# Designing a minibinder against a spore coat polysaccharide synthesis protein

An exposed β-strand poses a mixed chemical problem. Its backbone offers hydrogen bonds that require precise alignment, while the side chains around it can be oily, polar or charged. The site here is such a strand and its neighboring loops, on a bacterial spore coat polysaccharide synthesis protein, and the binder is a 90-residue miniprotein. All structures and binding outcomes below are computed predictions, and none comes from an experiment.

Target sequence: MKILSPYQTFEDERGILLGLLNEGNWEEFNYLETKSGLSRGNHYHKLTREFFFIIEGEGEIHIQDEFGLVTEYPFKPKDLFVIEPGENHTFYCKSDTKWINALSKKFDNEAPDIHRR

Starting binder: MKETARDPEKVKELIKLLMEIAPQYKKYLEEPYKNENLEGQVIIDPDEDPNYVKVTVTAIQPVAGKDIGVRWVLRIKRKDYEKLVKIVNQ

In the starting model, the binder's fourth strand pairs with the target strand, joining the backbones of binder Arg71 and Val73 to target Glu72 and Val70, respectively. The binder's second helix lies against target Asp65, Phe67 and Leu69, and a binder loop meets target Ile3, Leu4 and Ser5.

Every mutation is in the binder. Each mutant is built from and compared with the current lead, the best design up to that point.

## 1. Leu74 to Met

What does Leu74 to Met do in the fourth strand? It is expected to enhance affinity greatly, and this mutant becomes the current lead. Leucine only grazes target Leu69, whereas methionine packs against it, and binder Tyr25 gains contact with target Phe67. The longer, flexible side chain probably fills this hydrophobic patch better.

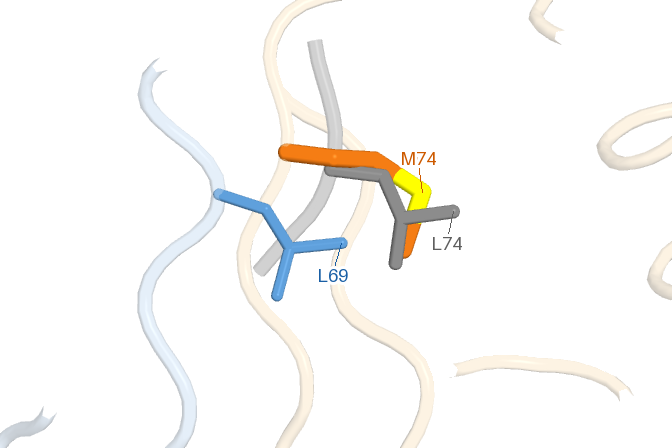
Leu74 to Met beside target Leu69, with the old side chain gray, the new one orange and the target blue. In every panel, a dashed line is a polar contact in that particular model; a bond that most other predictions lack is treated as absent in the text.

## 2. Gln24 to Tyr, Val70 to Asn

How does Gln24 to Tyr in the helix fare with Val70 to Asn in the strand? The result is a large predicted loss. The original residues touch target Phe67 and Tyr73, respectively, but the mutant cannot be placed reliably. Either added bulk or a polar amide at a hydrophobic contact could be responsible.

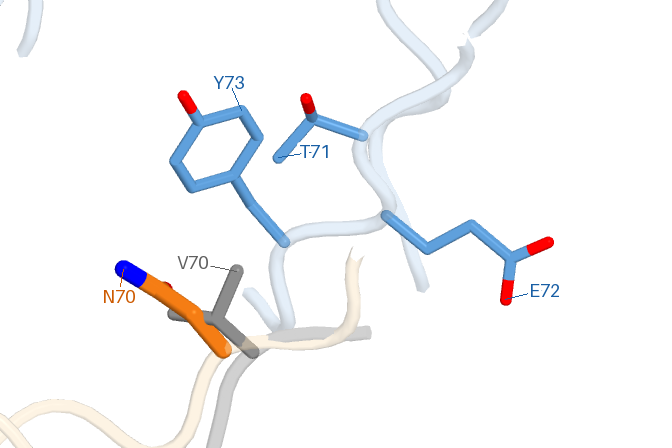
Val70 to Asn near target Thr71, Glu72 and Tyr73.

## 3. Val73 to Met

What follows from Val73 to Met in the pairing strand? This is expected to reduce affinity sharply. Methionine keeps the backbone hydrogen bond to target Val70 and the contact with target Glu72, and even adds packing on that valine. The contacts do not explain the loss, though valine's stronger preference for strands may matter.

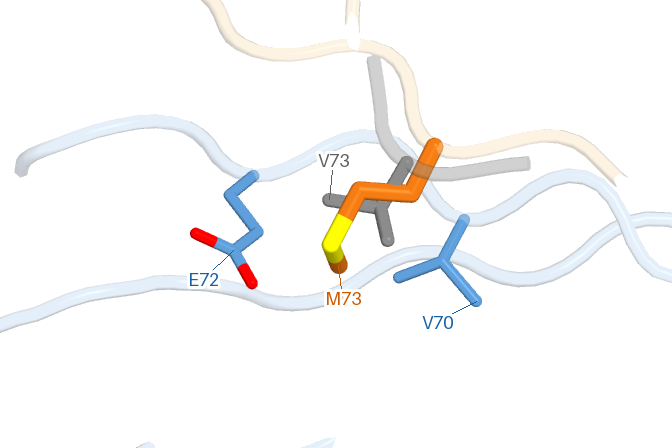
Val73 to Met with target Val70 and Glu72.

## 4. Val70 to Arg

How does the strand respond to Val70 to Arg? A large loss is predicted. Valine rests against target Tyr73, while the arginine mutant has no dependable binding geometry. A long, charged side chain seems poorly suited to this compact aromatic contact.

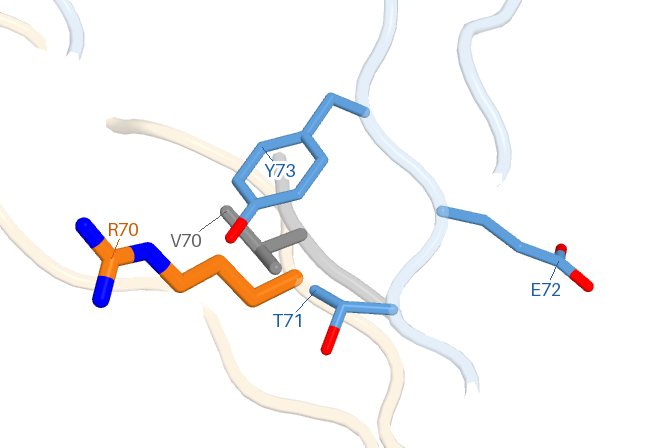
Val70 to Arg near target Thr71, Glu72 and Tyr73.

## 5. Ala64 to Tyr

What happens with Ala64 to Tyr in the loop? Predicted affinity is essentially unchanged, so alanine stays. Alanine touches target Ile3 and Leu4 and makes a backbone hydrogen bond to Ser5. Tyrosine instead packs against Leu4 and Ser5, and binder Lys66 loses its salt bridge to target Asp79. The new packing may offset what is lost.

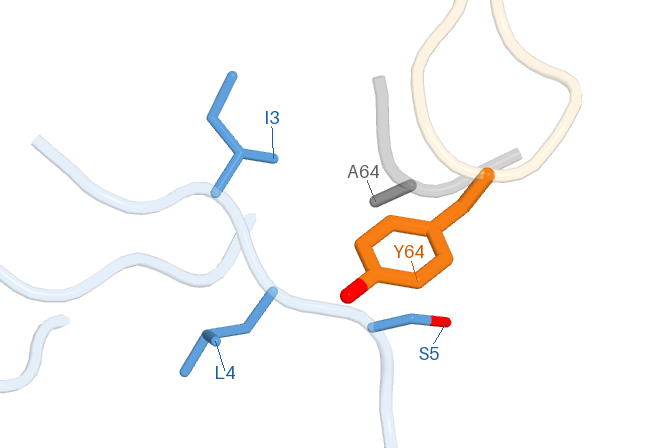
Ala64 to Tyr beside target Ile3, Leu4 and Ser5.

## 6. Gln24 to Leu, Tyr25 to Val

What if the helix carries both Gln24 to Leu and Tyr25 to Val? The pair is expected to reduce affinity greatly. In the current lead, both positions touch target Phe67, and Tyr25 also covers target Leu69. The mutant's placement is uncertain. Losing the aromatic ring is a plausible cause, but this mutant cannot separate the two mutations.

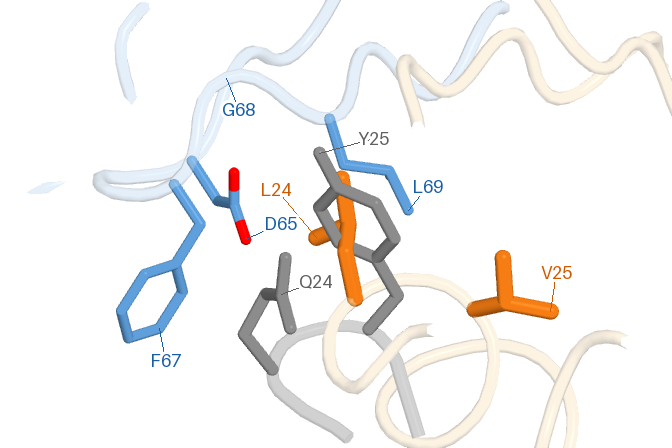
Gln24 to Leu and Tyr25 to Val, overlaid on the earlier pose, near target Asp65, Phe67 and Leu69.

## 7. Trp72 to Gln

What is the effect of Trp72 to Gln, in the fourth strand? It brings a large predicted loss. Glutamine still touches target Thr71, as tryptophan does, but binder Val73 loses its packing against target Glu72. The broad indole ring may help seat the strand in a way a small amide cannot.

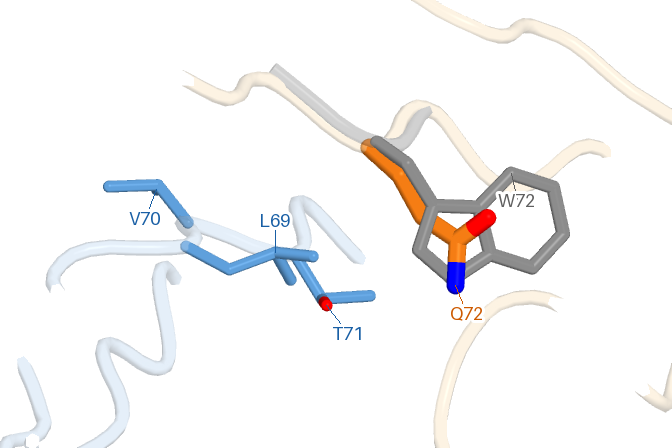
Trp72 to Gln with target Leu69, Val70 and Thr71.

## 8. Gln24 to Pro, Tyr28 to Ile

How do Gln24 to Pro and Tyr28 to Ile fare together in the helix? They give a predicted gain, and both enter the current lead. Proline keeps the contact with target Phe67. Isoleucine gives up tyrosine's hydrogen bond to target Asp65 but still touches Asp65 and Leu69, and binder Trp72 now reaches Leu69 too. Closer hydrophobic packing may explain the gain, though neither mutation can be credited alone.

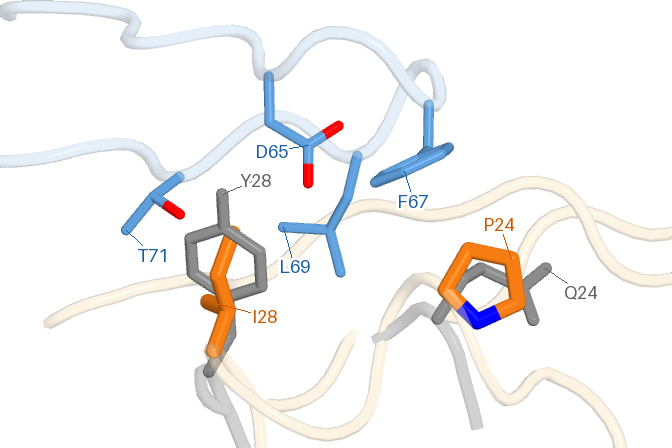
Gln24 to Pro and Tyr28 to Ile near target Asp65, Phe67, Leu69 and Thr71.

## 9. Ile68 to Val, Trp72 to Lys

What comes of combining Ile68 to Val and Trp72 to Lys in the strand? The predicted loss is large, and no reliable complex emerges. In the current lead, Ile68 spans target Ile3 and Pro74, while Trp72 covers target Leu69 and Thr71. Both mutations remove hydrophobic surface, so either could contribute.

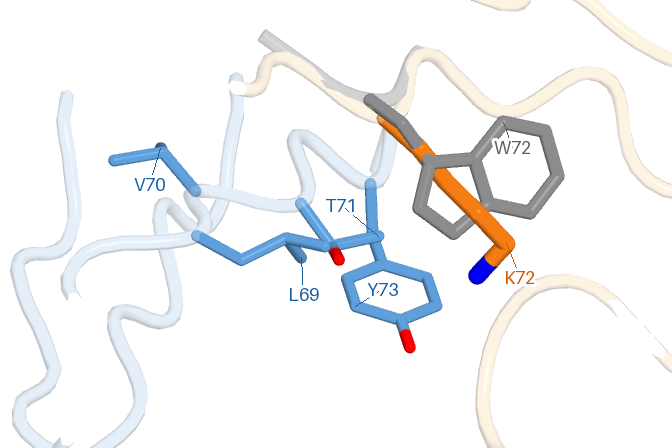
Trp72 to Lys near target Leu69, Val70, Thr71 and Tyr73.

## 10. Tyr25 to Thr

How does the helix take Tyr25 to Thr? This mutation is expected to reduce affinity markedly. Tyrosine lies across target Phe67 and Leu69, whereas the threonine mutant cannot be positioned with confidence. Threonine is probably too short to cover both, and it is also a poor helix former.

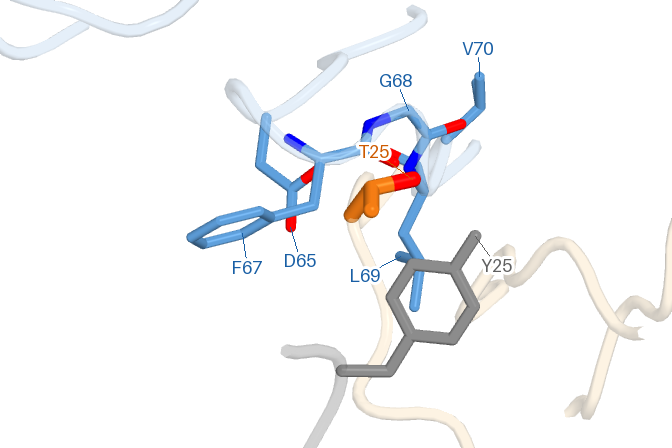
Tyr25 to Thr, overlaid on the earlier pose, near target Asp65, Phe67 and Leu69.

## 11. Ala64 to Pro, Val73 to Ile

What about Ala64 to Pro in the loop with Val73 to Ile in the strand? Expected affinity stays about level, and neither is kept. Proline only brushes target Ile3, Leu4 and Ser5, and binder Ile68 loses contact with Ile3. Binder Lys66, however, no longer sits near the like charge of target Lys76, which may compensate. Ile73 preserves valine's contacts, consistent with their shared β-branched, hydrophobic character.

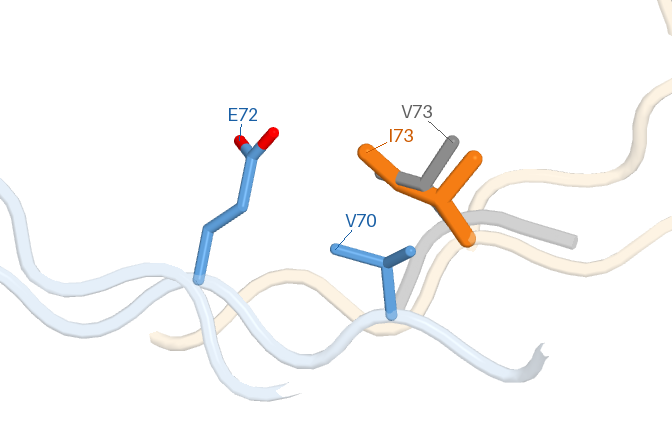
Val73 to Ile with target Val70 and Glu72.

## 12. Ile68 to Gln, Arg71 to Lys

What do Ile68 to Gln and Arg71 to Lys do to the strand? Together they produce a large predicted loss, with no trustworthy pose. Arg71 forms salt bridges with target Glu60 and Glu72, and lysine may be less able to span both. Glutamine also brings polarity to the contact with target Ile3 and Pro74. The share of each mutation is unknown.

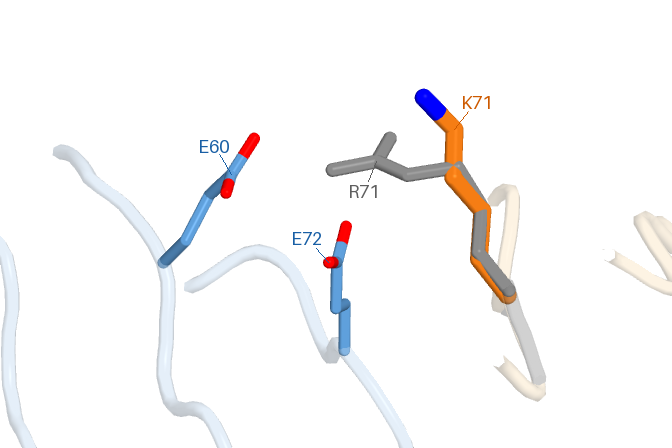
Arg71 to Lys with target Glu60 and Glu72.

## 13. Ile28 to Lys

How does the helix respond to Ile28 to Lys? The mutation is expected to enhance affinity and joins the current lead. Lysine retains packing on target Leu69 but loses it on Asp65. Its positive charge may suit nearby target Asp65 and Glu87, but no salt bridge is modelled, so the contacts leave the gain unexplained.

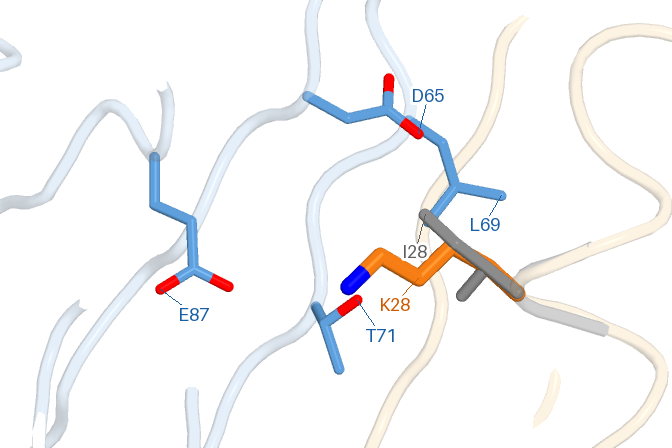
Ile28 to Lys near target Asp65, Leu69, Thr71 and Glu87.

## 14. Val73 to Thr

What happens with Val73 to Thr in the pairing strand? A loss of affinity is predicted. The backbone hydrogen bond to target Val70 survives, but packing against target Glu72 disappears. Threonine resembles valine with a hydroxyl replacing one methyl, which suggests that nonpolar character matters here as well as branching.

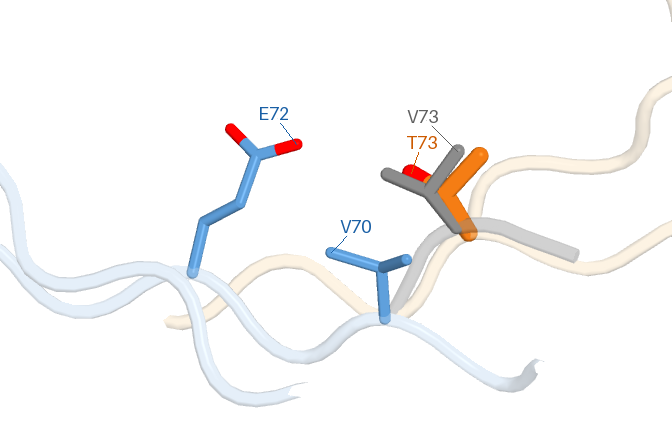
Val73 to Thr with target Val70 and Glu72.

## 15. Tyr25 to Val

What does Tyr25 to Val do on its own in the helix? It is expected to reduce affinity greatly. Valine loses target Phe67 and scarcely reaches Leu69. Farther away, binder Ala64 stops packing on target Ile3 and Leu4, and binder Lys66 loses its salt bridge to target Asp79. The ring appears to help position the whole binder.

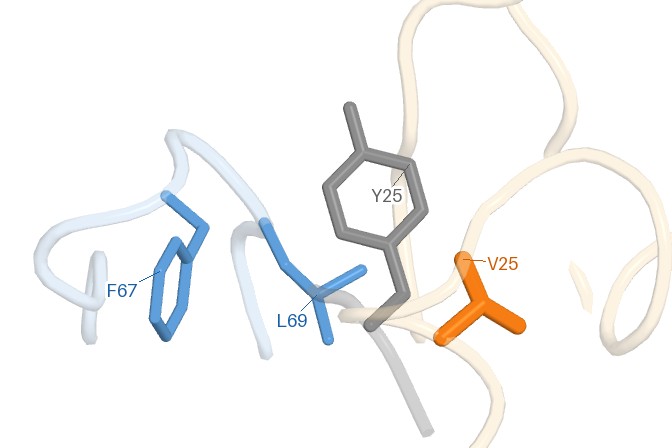
Tyr25 to Val beside target Phe67 and Leu69.

## 16. Ile68 to Met, Val70 to His

How does the strand fare with Ile68 to Met and Val70 to His? This mutant shows a large predicted loss and an uncertain placement. The original residues cover target Ile3, Pro74 and Tyr73 between them. Replacing two compact, β-branched side chains may spoil that fit, although their separate effects are unresolved.

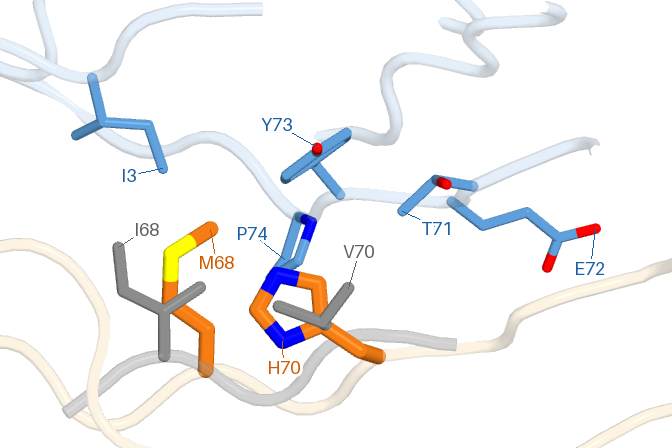
Ile68 to Met and Val70 to His near target Ile3, Tyr73 and Pro74.

## 17. Leu29 to Tyr

What is the effect of Leu29 to Tyr in the helix? It is expected to reduce affinity sharply. Leucine packs against target Leu69 in the current lead, while the mutant yields no convincing bound arrangement. The larger ring may crowd the other binder side chains gathered there.

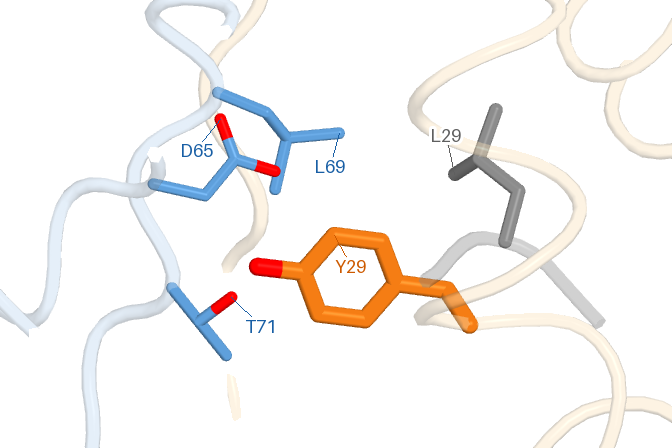
Leu29 to Tyr, overlaid on the earlier pose, near target Asp65, Leu69 and Thr71.

## 18. Lys66 to Arg

What follows from Lys66 to Arg in the fourth strand? Predicted affinity hardly moves, and lysine stays. Both residues form a salt bridge with target Asp79 and lie near the positive target Lys76, so the balance of attraction and repulsion is probably similar.

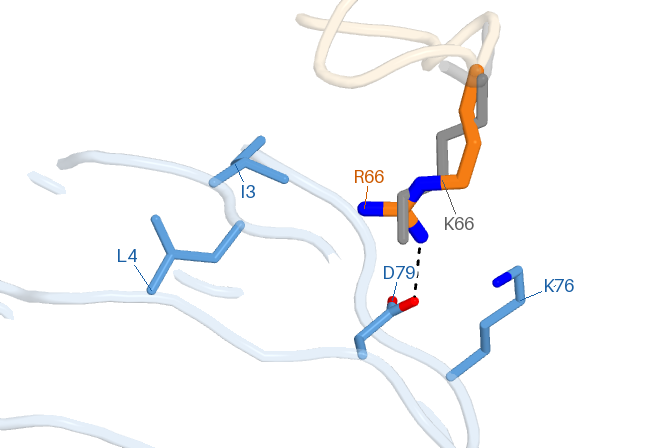
Lys66 to Arg near target Ile3, Leu4, Lys76 and Asp79.

## What this target wants from a binder

The best design overall is mutant 13, which differs from the start by Gln24 to Pro, Tyr28 to Lys and Leu74 to Met. It shows a large predicted gain over the start, and its interface is modelled with confidence.

Final binder: MKETARDPEKVKELIKLLMEIAPPYKKKLEEPYKNENLEGQVIIDPDEDPNYVKVTVTAIQPVAGKDIGVRWVMRIKRKDYEKLVKIVNQ

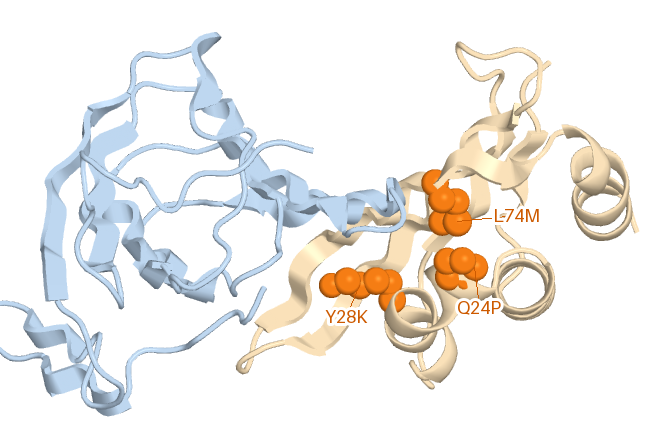
The final complex, with the target pale blue, the binder pale orange and side chains that differ from the start as orange spheres.

The predictions favor a binder strand that pairs with the backbone of target Val70 and Glu72. Along that strand, they favor a nonpolar, β-branched residue at binder position 73, tryptophan at 72, and compact valine at 70 against target Tyr73. Binder Arg71 bridges two target glutamates and Ile68 spans target Ile3 and Pro74, although these two positions are only changed in double mutants.

They also favor surrounding target Leu69 and covering Phe67, with methionine at binder position 74, an aromatic ring at 25 and leucine at 29. Lysine is preferred to isoleucine at 28, and proline is accommodated at 24. Binder positions 64 and 66 accept the substitutions tried with little predicted effect.

The changes to avoid, by these predictions, are shrinking binder Tyr25 or Trp72, putting a long charged residue at 70, placing methionine or threonine at 73, and introducing a bulky ring at 29.